Substitutions in a nanobody against an Aeromonas SPOR domain-containing protein

The target is a SPOR domain-containing protein from Aeromonas, possibly just one domain of it: DREQVIDQKAERERMEREIRAELERERAEAARAKAATQTAQTAAVDGGRYMMQCAALRSQDSAESLKARIAFTAGLSSSLQVVNGAGGAVYKVMVGPFNGKAAADAANRKLQGSGISGCIPKKG

The starting nanobody, numbered sequentially rather than by an antibody scheme: QVQLQESGGGLVQAGGSLRLSCTASGRTFSTKAFGWFRQAPGKDREFVAAIAWRFPLTDNAGSVKGRFTISRDNAKNTVYLQMNSLKPEDTAVYYCAASSIAFFVDADAYDYWGQGTQVTVSS

Predicted starting complex, target first:
């Protein structure tokens, strides 16, 4: 059934584009955060709520494994945020919430010290 | 800069196996993850599998789960993709990619790419 195949393909492609766009924004945020860390001491105490995204994975087993490693090596709890798409689920491994940017930055340093890099702080 | 060289592609019958290799050279100290992507004619590039370089984490697309296994040899700066139970639908150019940010899923997270190696699975 060609019409059904085209509709399903188009839906899958739209969802994959949405996931790709979200991940691209997150990569850009990571690049800006990396640059800001190098200029570092922009001091301002921000008491807002923060989360960190440490990975976006296709496999739930891989996401659970990273959760376990975060707990074991960095002493931090984490949760999974699931984004469903035509190509399947994407499992985001989230750490938080943190009260204030300073708390999130401290947690990020713990994660990096444990070998878990690429976490992206997100306000909210 | 990081340079990536794939090898191990070729022609194989359905049900068969291939092992792809990707050797990294250059300034690899900042690399956090390696991934395999594939692109079949007329289709978008698709995530296949990824591996963290510094800790034991792998990820794979559902379509290859149980059939493909990604692994690494840090001493040789080499990543492998063992492909078992190959199907004609696995026919594609396979690309190795490296990232300084360990996202795994999105091709845009990967900064360095190999030239690709052709895998053709005949019925």
């Amino acid at each position: 059934d060609r019409e059904q195949v085209i509709d399903q393909k188009a839906e899958r492609e739209r969802m994959e584009r949405e996931i790709r766009a979200e991940l691209e924004r997150e990569r850009a945020e990571a690049a800006r955060a990396k640059a800001a860390t190098q200029t570092a001491q922009t001091a301002a105490v921000d008491g807002g709520r923060y989360m960190m995204q440490c990975a976006a994975l296709r496999s739930q087993d891989s996401a659970e494994s990273l959760k376990a490693r975060i707990a074991f090596t960095a002493g931090l709890s984490s949760s999974l945020q699931v984004v469903n798409g035509a190509g399947g689920a994407v499992y985001k491994v989230m750490v938080g919430p943190f009260n204030g940017k300073a708390a999130a930055d401290a947690a990020n340093r713990k994660l990096q010290g444990s070998g878990i890099s690429g976490c992206i702080p997100k306000k909210g | 800069q990081v340079q990536l060289q794939e090898s191990g592609g070729g022609l194989v019958q359905a049900g068969g196996s291939l092992r792809l290799s990707c050797t990294a050279s250059g300034r690899t100290f900042s690399t956090k993850a390696f991934g395999w992507f594939r692109q079949a004619p007329g289709k978008d590039r698709e995530f296949v599998a990824a591996i963290a370089w510094r800790f034991p984490l792998t990820d794979n697309a559902g379509s290859v789960k149980g059939r493909f296994t990604i692994s690494r040899d840090n001493a040789k700066n080499t990543v492998y993709l063992q492909m078992n139970s190959l199907k004609p639908e696995d026919t594609a150019v396979y690309y190795c990619a490296a990232s300084s940010i360990a996202f795994f899923v999105d091709a845009d997270a990967y900064d360095y790419w190999g030239q690709g190696t052709q895998v053709t699975v005949s019925s």

None of these binders has been made or assayed, so every structure and binding effect here is a computed prediction.

The first variant puts D59->I into the starting nanobody, our initial template. D59, in CDR2, rests against target L57, R58 and S62 and hydrogen-bonds to the backbone of R58 and S59. There is reason to expect much weaker binding. No reliable bound structure emerges, probably because an isoleucine side chain cannot supply those hydrogen bonds.

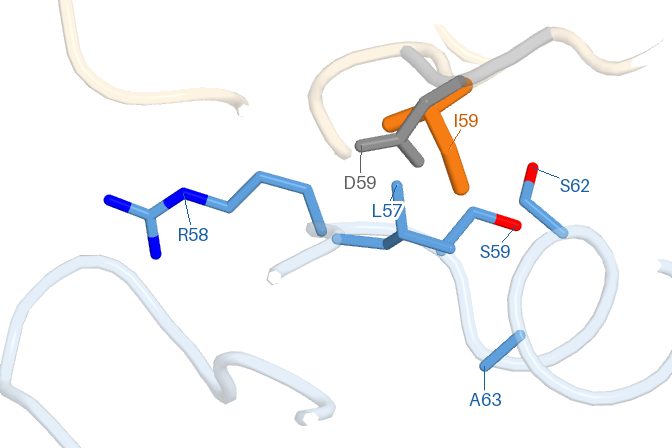
D59->I overlaid on the template's pose, with the old side chain gray, the new one orange and target L57, R58, S59, S62 and A63 blue. Here and below, any dashes link polar atoms that lie close in one sampled model; the discussion ignores those that don't recur across predictions.

K32->R changes a CDR1 lysine that lies against target S117. The prediction places it about level with the template. Arginine keeps the contact and adds a hydrogen bond to S117 as the binder shifts. Such a bond may gain little over bonding with water, and K32 stays.

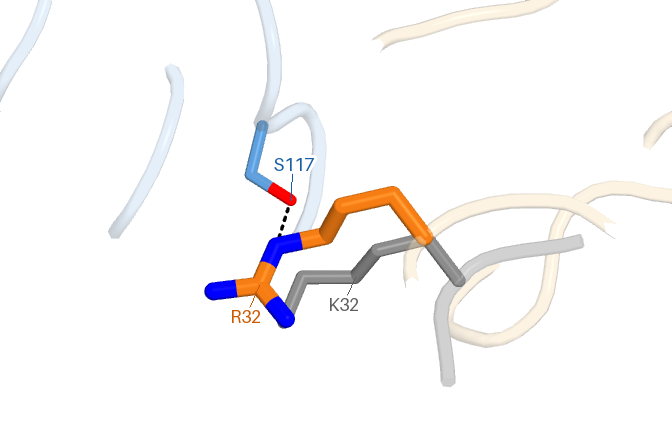
K32->R beside target S117.

D106->S alters a CDR3 residue with no consistent target contact. This binder is predicted to be comparable to the template. The pose moves, but serine finds no steady partner either, which suggests this charge matters little to the interface. D106 is retained.

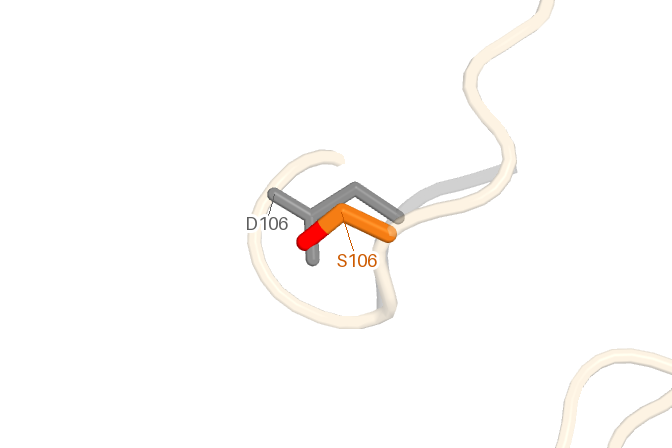
D106->S, with the template overlaid on the new pose and no target residue close enough to show.

V105->Y replaces a CDR3 valine nestled against target L57 and R58. I'd flag it as probably far looser than the template. The variant cannot be placed on the target with confidence, perhaps because the aromatic ring is too large for the space valine fills.

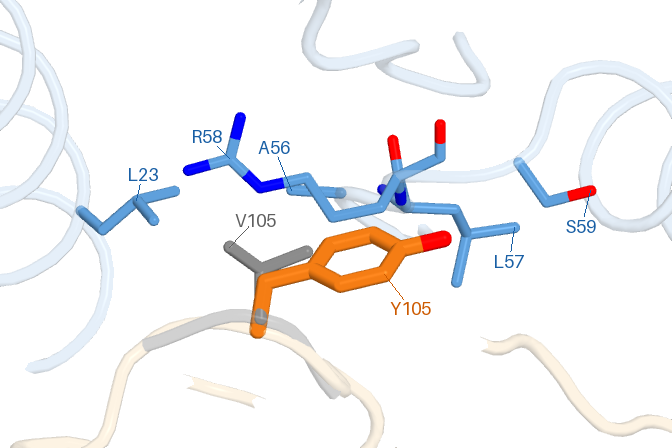
V105->Y overlaid on the template's pose, near target L23, A56, L57, R58 and S59.

T58->A trims a CDR2 residue whose backbone hydrogen-bonds to target S62. The predicted call is a large loss of binding, and no dependable pose is found. Alanine could make the same backbone bond, so the contacts don't explain this. The side chain may help support the local fold.

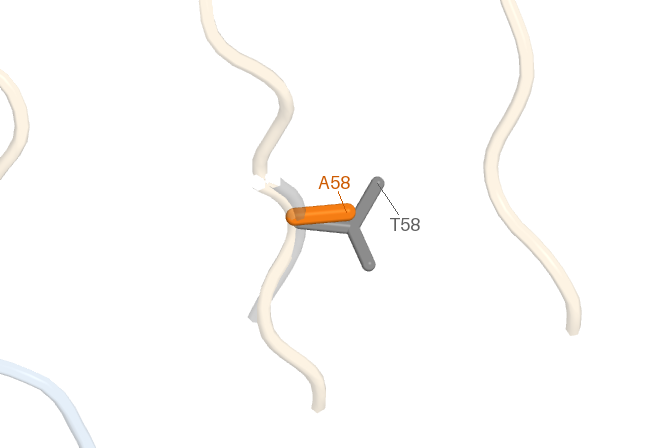
T58->A overlaid on the template's pose, with no target residue close enough to show.

D59->Q puts a longer, neutral amide where aspartate bonds to the backbone of target R58 and S59. Under this substitution, computed affinity drops sharply. There is no convincing pose, so polarity alone seems insufficient without aspartate's charge or short reach.

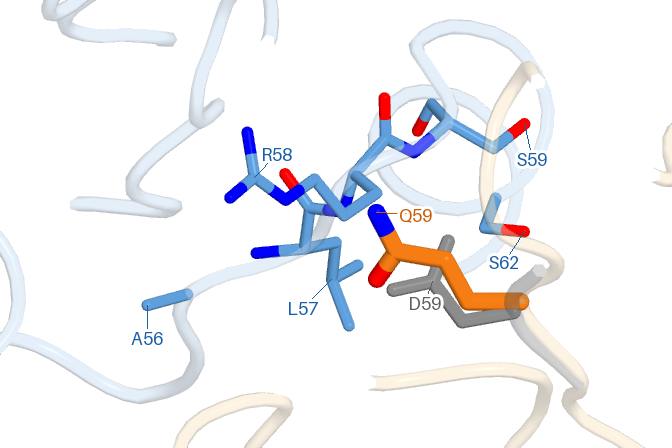
D59->Q overlaid on the template's pose, near target A56, L57, R58, S59 and S62.

I101->T changes a CDR3 residue that only grazes target G118. We can expect much stronger binding, and this variant becomes the template. Threonine still just brushes G118, but the binder shifts: its A102 now meets target A55 and forms a backbone-to-backbone hydrogen bond with A56, while its F103 reaches target Q53. The benefit looks indirect, with the smaller, more polar residue perhaps letting the loop settle along the target's strand.

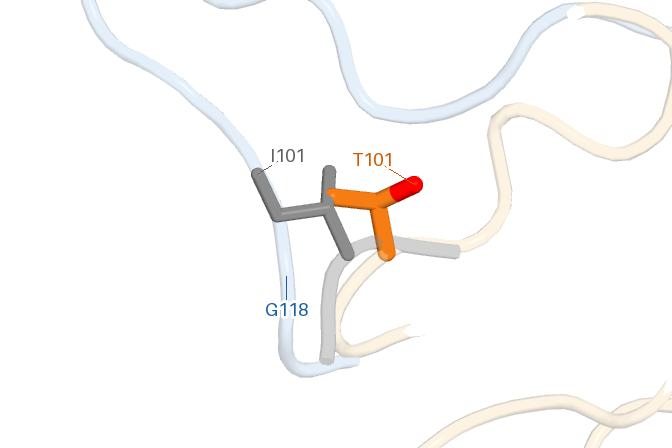
I101->T near target G118, with the earlier binder overlaid on the new pose.

F103->N removes a CDR3 ring that lies across target Q53, A55, A56 and I120. Predicted binding comes out about level with the template, which keeps F103. Asparagine touches only A56, and binder V105 loses its packing and backbone hydrogen bond with that residue. The ring's broad contact apparently brings little net benefit.

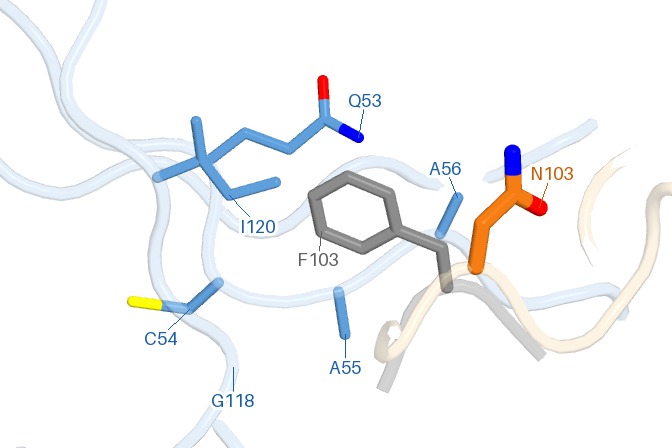
F103->N among target Q53, C54, A55, A56, G118 and I120.

S100->L enlarges a CDR3 serine in faint contact with target G118. This binder is modelled as much weaker than the template. Leucine finds no lasting contact, and the pose changes. Binder A102 loses its hold on target A55 and A56, binder F103 trades target Q53 for L57, and binder F104 moves onto target Q53 and A55. The added bulk likely pushes the loop out of register with the strand.

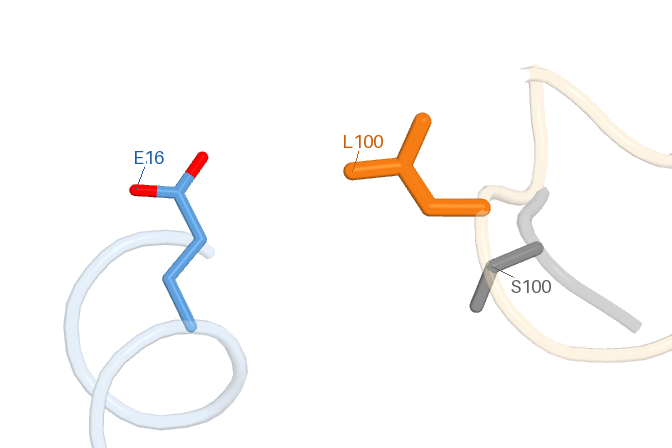
S100->L near target E16, with the template overlaid on the new pose.

T58->Y places a ring on the CDR2 residue that bonds through its backbone to target S62. Flag this one as probably looser than the template. The bond survives, but binder F55 loses contact with target I116. With alanine also disfavored, threonine's compact, branched shape may be what positions CDR2.

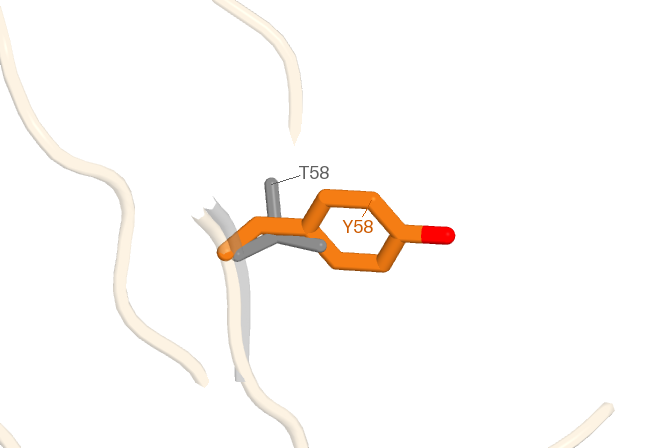
T58->Y, with the template overlaid on the new pose and no target residue close enough to show.

I51->G strips the side chain from a CDR2 residue that makes no regular contact with the target. The prediction is greatly reduced binding. Glycine has no steady contact either, so the interface offers no explanation. Isoleucine here commonly packs inside the nanobody, and losing it may loosen the loop.

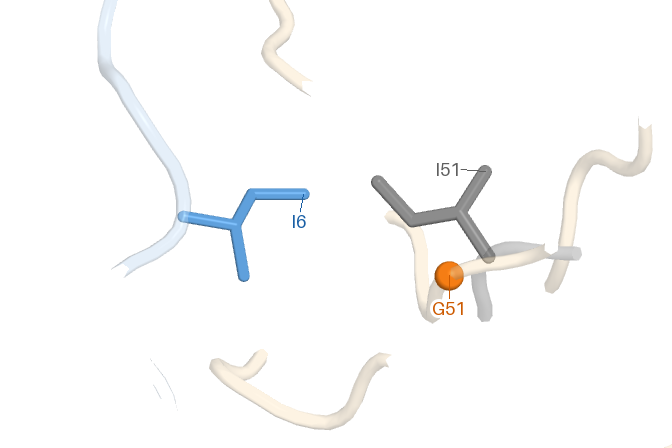
I51->G with target I6.

F103->D swaps the ring covering target Q53, A55, A56 and I120 for a short acid. Predicted affinity moves upward, so D103 joins T101 in the template. Aspartate touches only A56, while binder V105 gives up its packing on target A56 and V90 and its backbone bond to A56. Asparagine has similar contacts without the gain, which points to the negative charge, although no salt bridge appears to account for it.

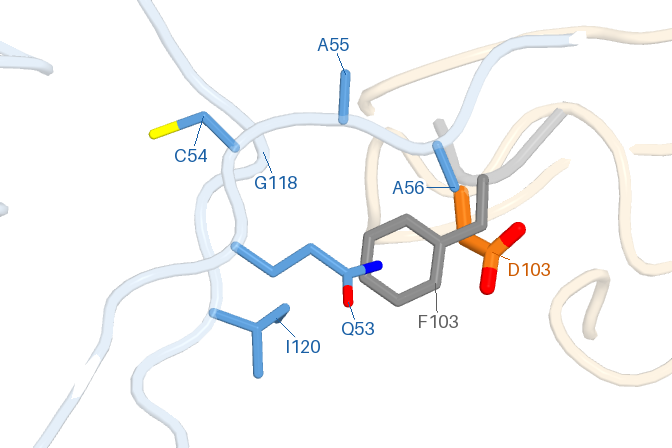
F103->D among target Q53, C54, A55, A56, G118 and I120.

D59->G deletes the side chain that sits against target L57, R58 and S62 and bonds to the R58 and S59 backbone. There is reason to expect far weaker binding. No trustworthy pose remains, suggesting that the revised CDR3 cannot make up for losing this CDR2 anchor.

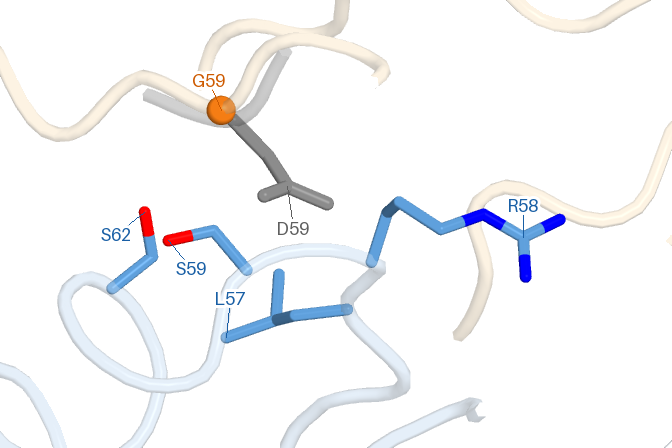
D59->G overlaid on the template's pose, near target L57, R58, S59 and S62.

D59->Y offers the same target backbone an aromatic ring and a hydroxyl in place of the carboxylate. Modelling puts it far below the template, again without a credible pose. Tyrosine can hydrogen-bond, but its hydroxyl probably sits too far out to stand in for aspartate.

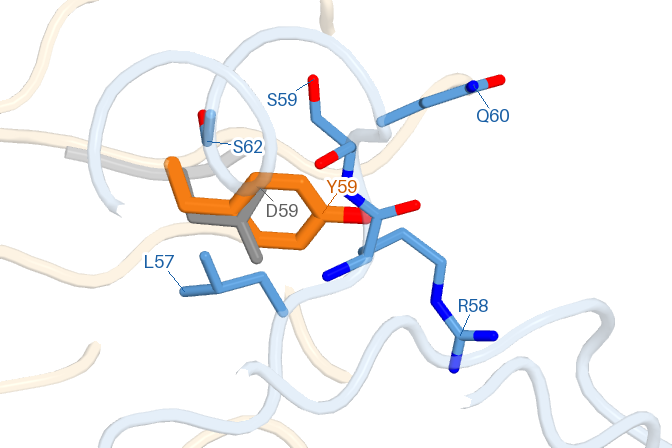
D59->Y overlaid on the template's pose, near target L57, R58, S59, Q60 and S62.

D103->K reverses the charge of the CDR3 residue resting on target A56. The result is a much weaker predicted binder, with no well-defined placement. Repulsion from nearby target K122 is one possible cause, and lysine's length is another.

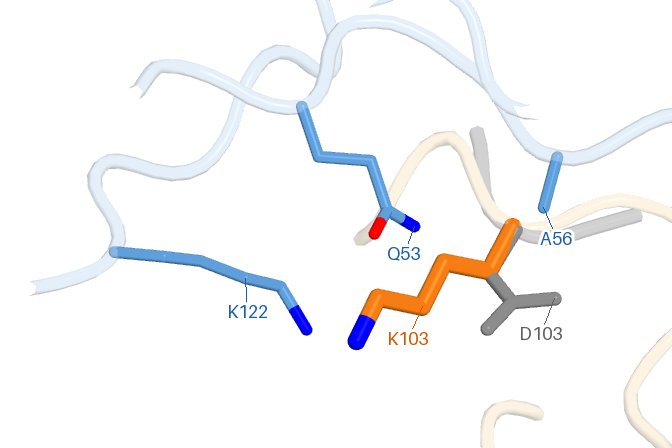
D103->K overlaid on the template's pose, near target Q53, A56 and K122.

D103->E keeps the charge beside target A56 and lengthens the side chain by one methylene. This one is flagged as probably much looser than the template. Glutamate hydrogen-bonds to target Q53 and touches I120, and binder V105 regains target A56 and V90. Those added contacts don't explain the loss. My inference is that the charge helps only where the shorter aspartate holds it.

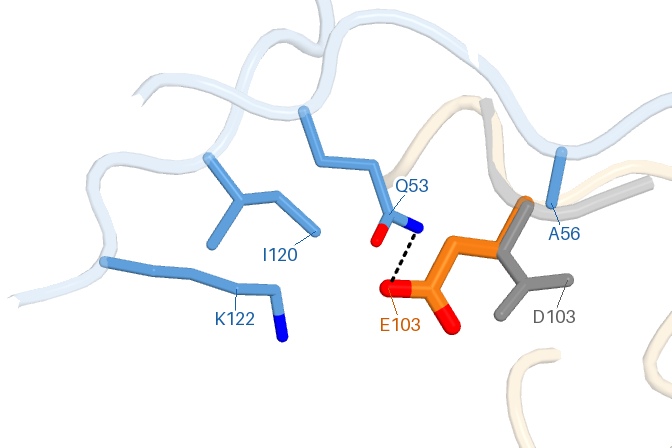
D103->E near target Q53, A56, I120 and K122.

A102->L enlarges a CDR3 alanine that contacts target A55 and G118 and pairs its backbone with those of A56 and G118. The predicted call is improved binding, and L102 enters the template. Leucine adds contact with target C54 and keeps the rest, apart from the hydrogen bond to G118. The extra nonpolar surface against the strand plausibly outweighs that lost bond.

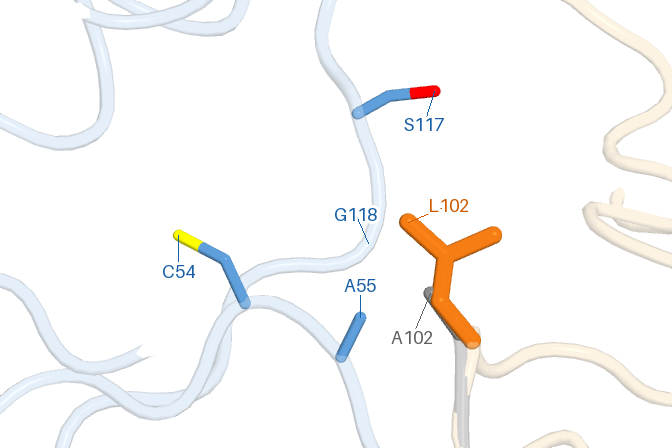
A102->L against target C54, A55, S117 and G118.

F55->W expands the CDR2 ring that leans on target L66, R69 and I116. Computed affinity falls steeply, so F55 stays. Tryptophan keeps the same partners, but binder L57 loses target L57, binder D59 no longer packs against target S62, and binder L102 loses target C54. The larger ring may prop the surfaces apart.

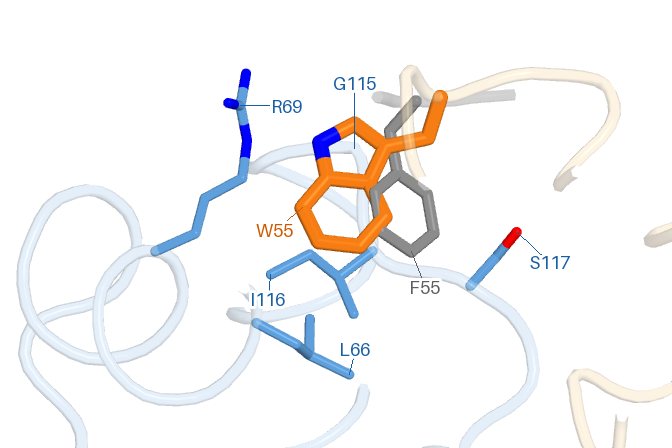
F55->W among target L66, R69, G115, I116 and S117.

The best design overall carries I101->T, A102->L and F103->D and is predicted to bind far better than the starting nanobody: QVQLQESGGGLVQAGGSLRLSCTASGRTFSTKAFGWFRQAPGKDREFVAAIAWRFPLTDNAGSVKGRFTISRDNAKNTVYLQMNSLKPEDTAVYYCAASSTLDFVDADAYDYWGQGTQVTVSS

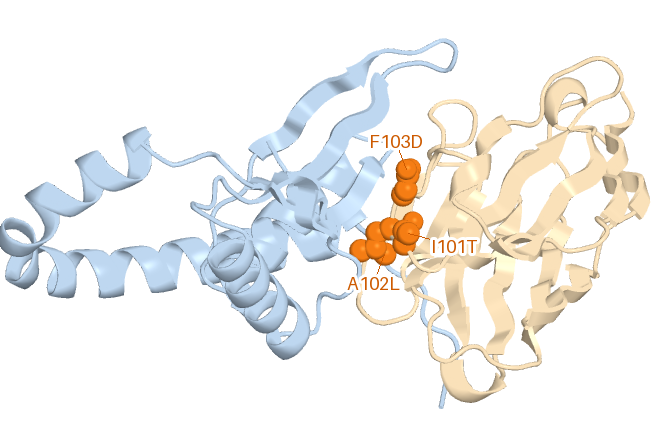
The whole final complex, with the target pale blue, the binder pale orange and the side chains that differ from the start as orange spheres.

The predictions favor a binder that anchors CDR2 on the target's R58–S59 loop and the helix after it. Binder D59 is central, bonding to the loop's backbone and to target S62, and isoleucine, glutamine, glycine and tyrosine are all strongly disfavored there. Around it, keep binder T58 with its backbone bond to target S62, and binder F55 against target L66, R69 and I116. Binder F47, P56 and L57 add packing, and binder K65 forms a salt bridge with target D61, though no variant probes these. In CDR1, lysine and arginine serve about equally beside target S117.

The predicted gains come from CDR3, where the backbones of binder L102 and F104 hydrogen-bond to the target strand at A56. The favored loop has a small serine at 100, threonine at 101 against target I120, a hydrophobic leucine at 102, a short acid at 103 and a compact valine at 105 against target L57 and R58. The models argue against extra bulk at binder positions 55, 58, 100 and 105, against long charged side chains at 103, and against cutting back I51 or T58. Added contacts alone are a poor guide to predicted affinity here, and residues that hardly meet the target can matter greatly, probably by shaping the loops.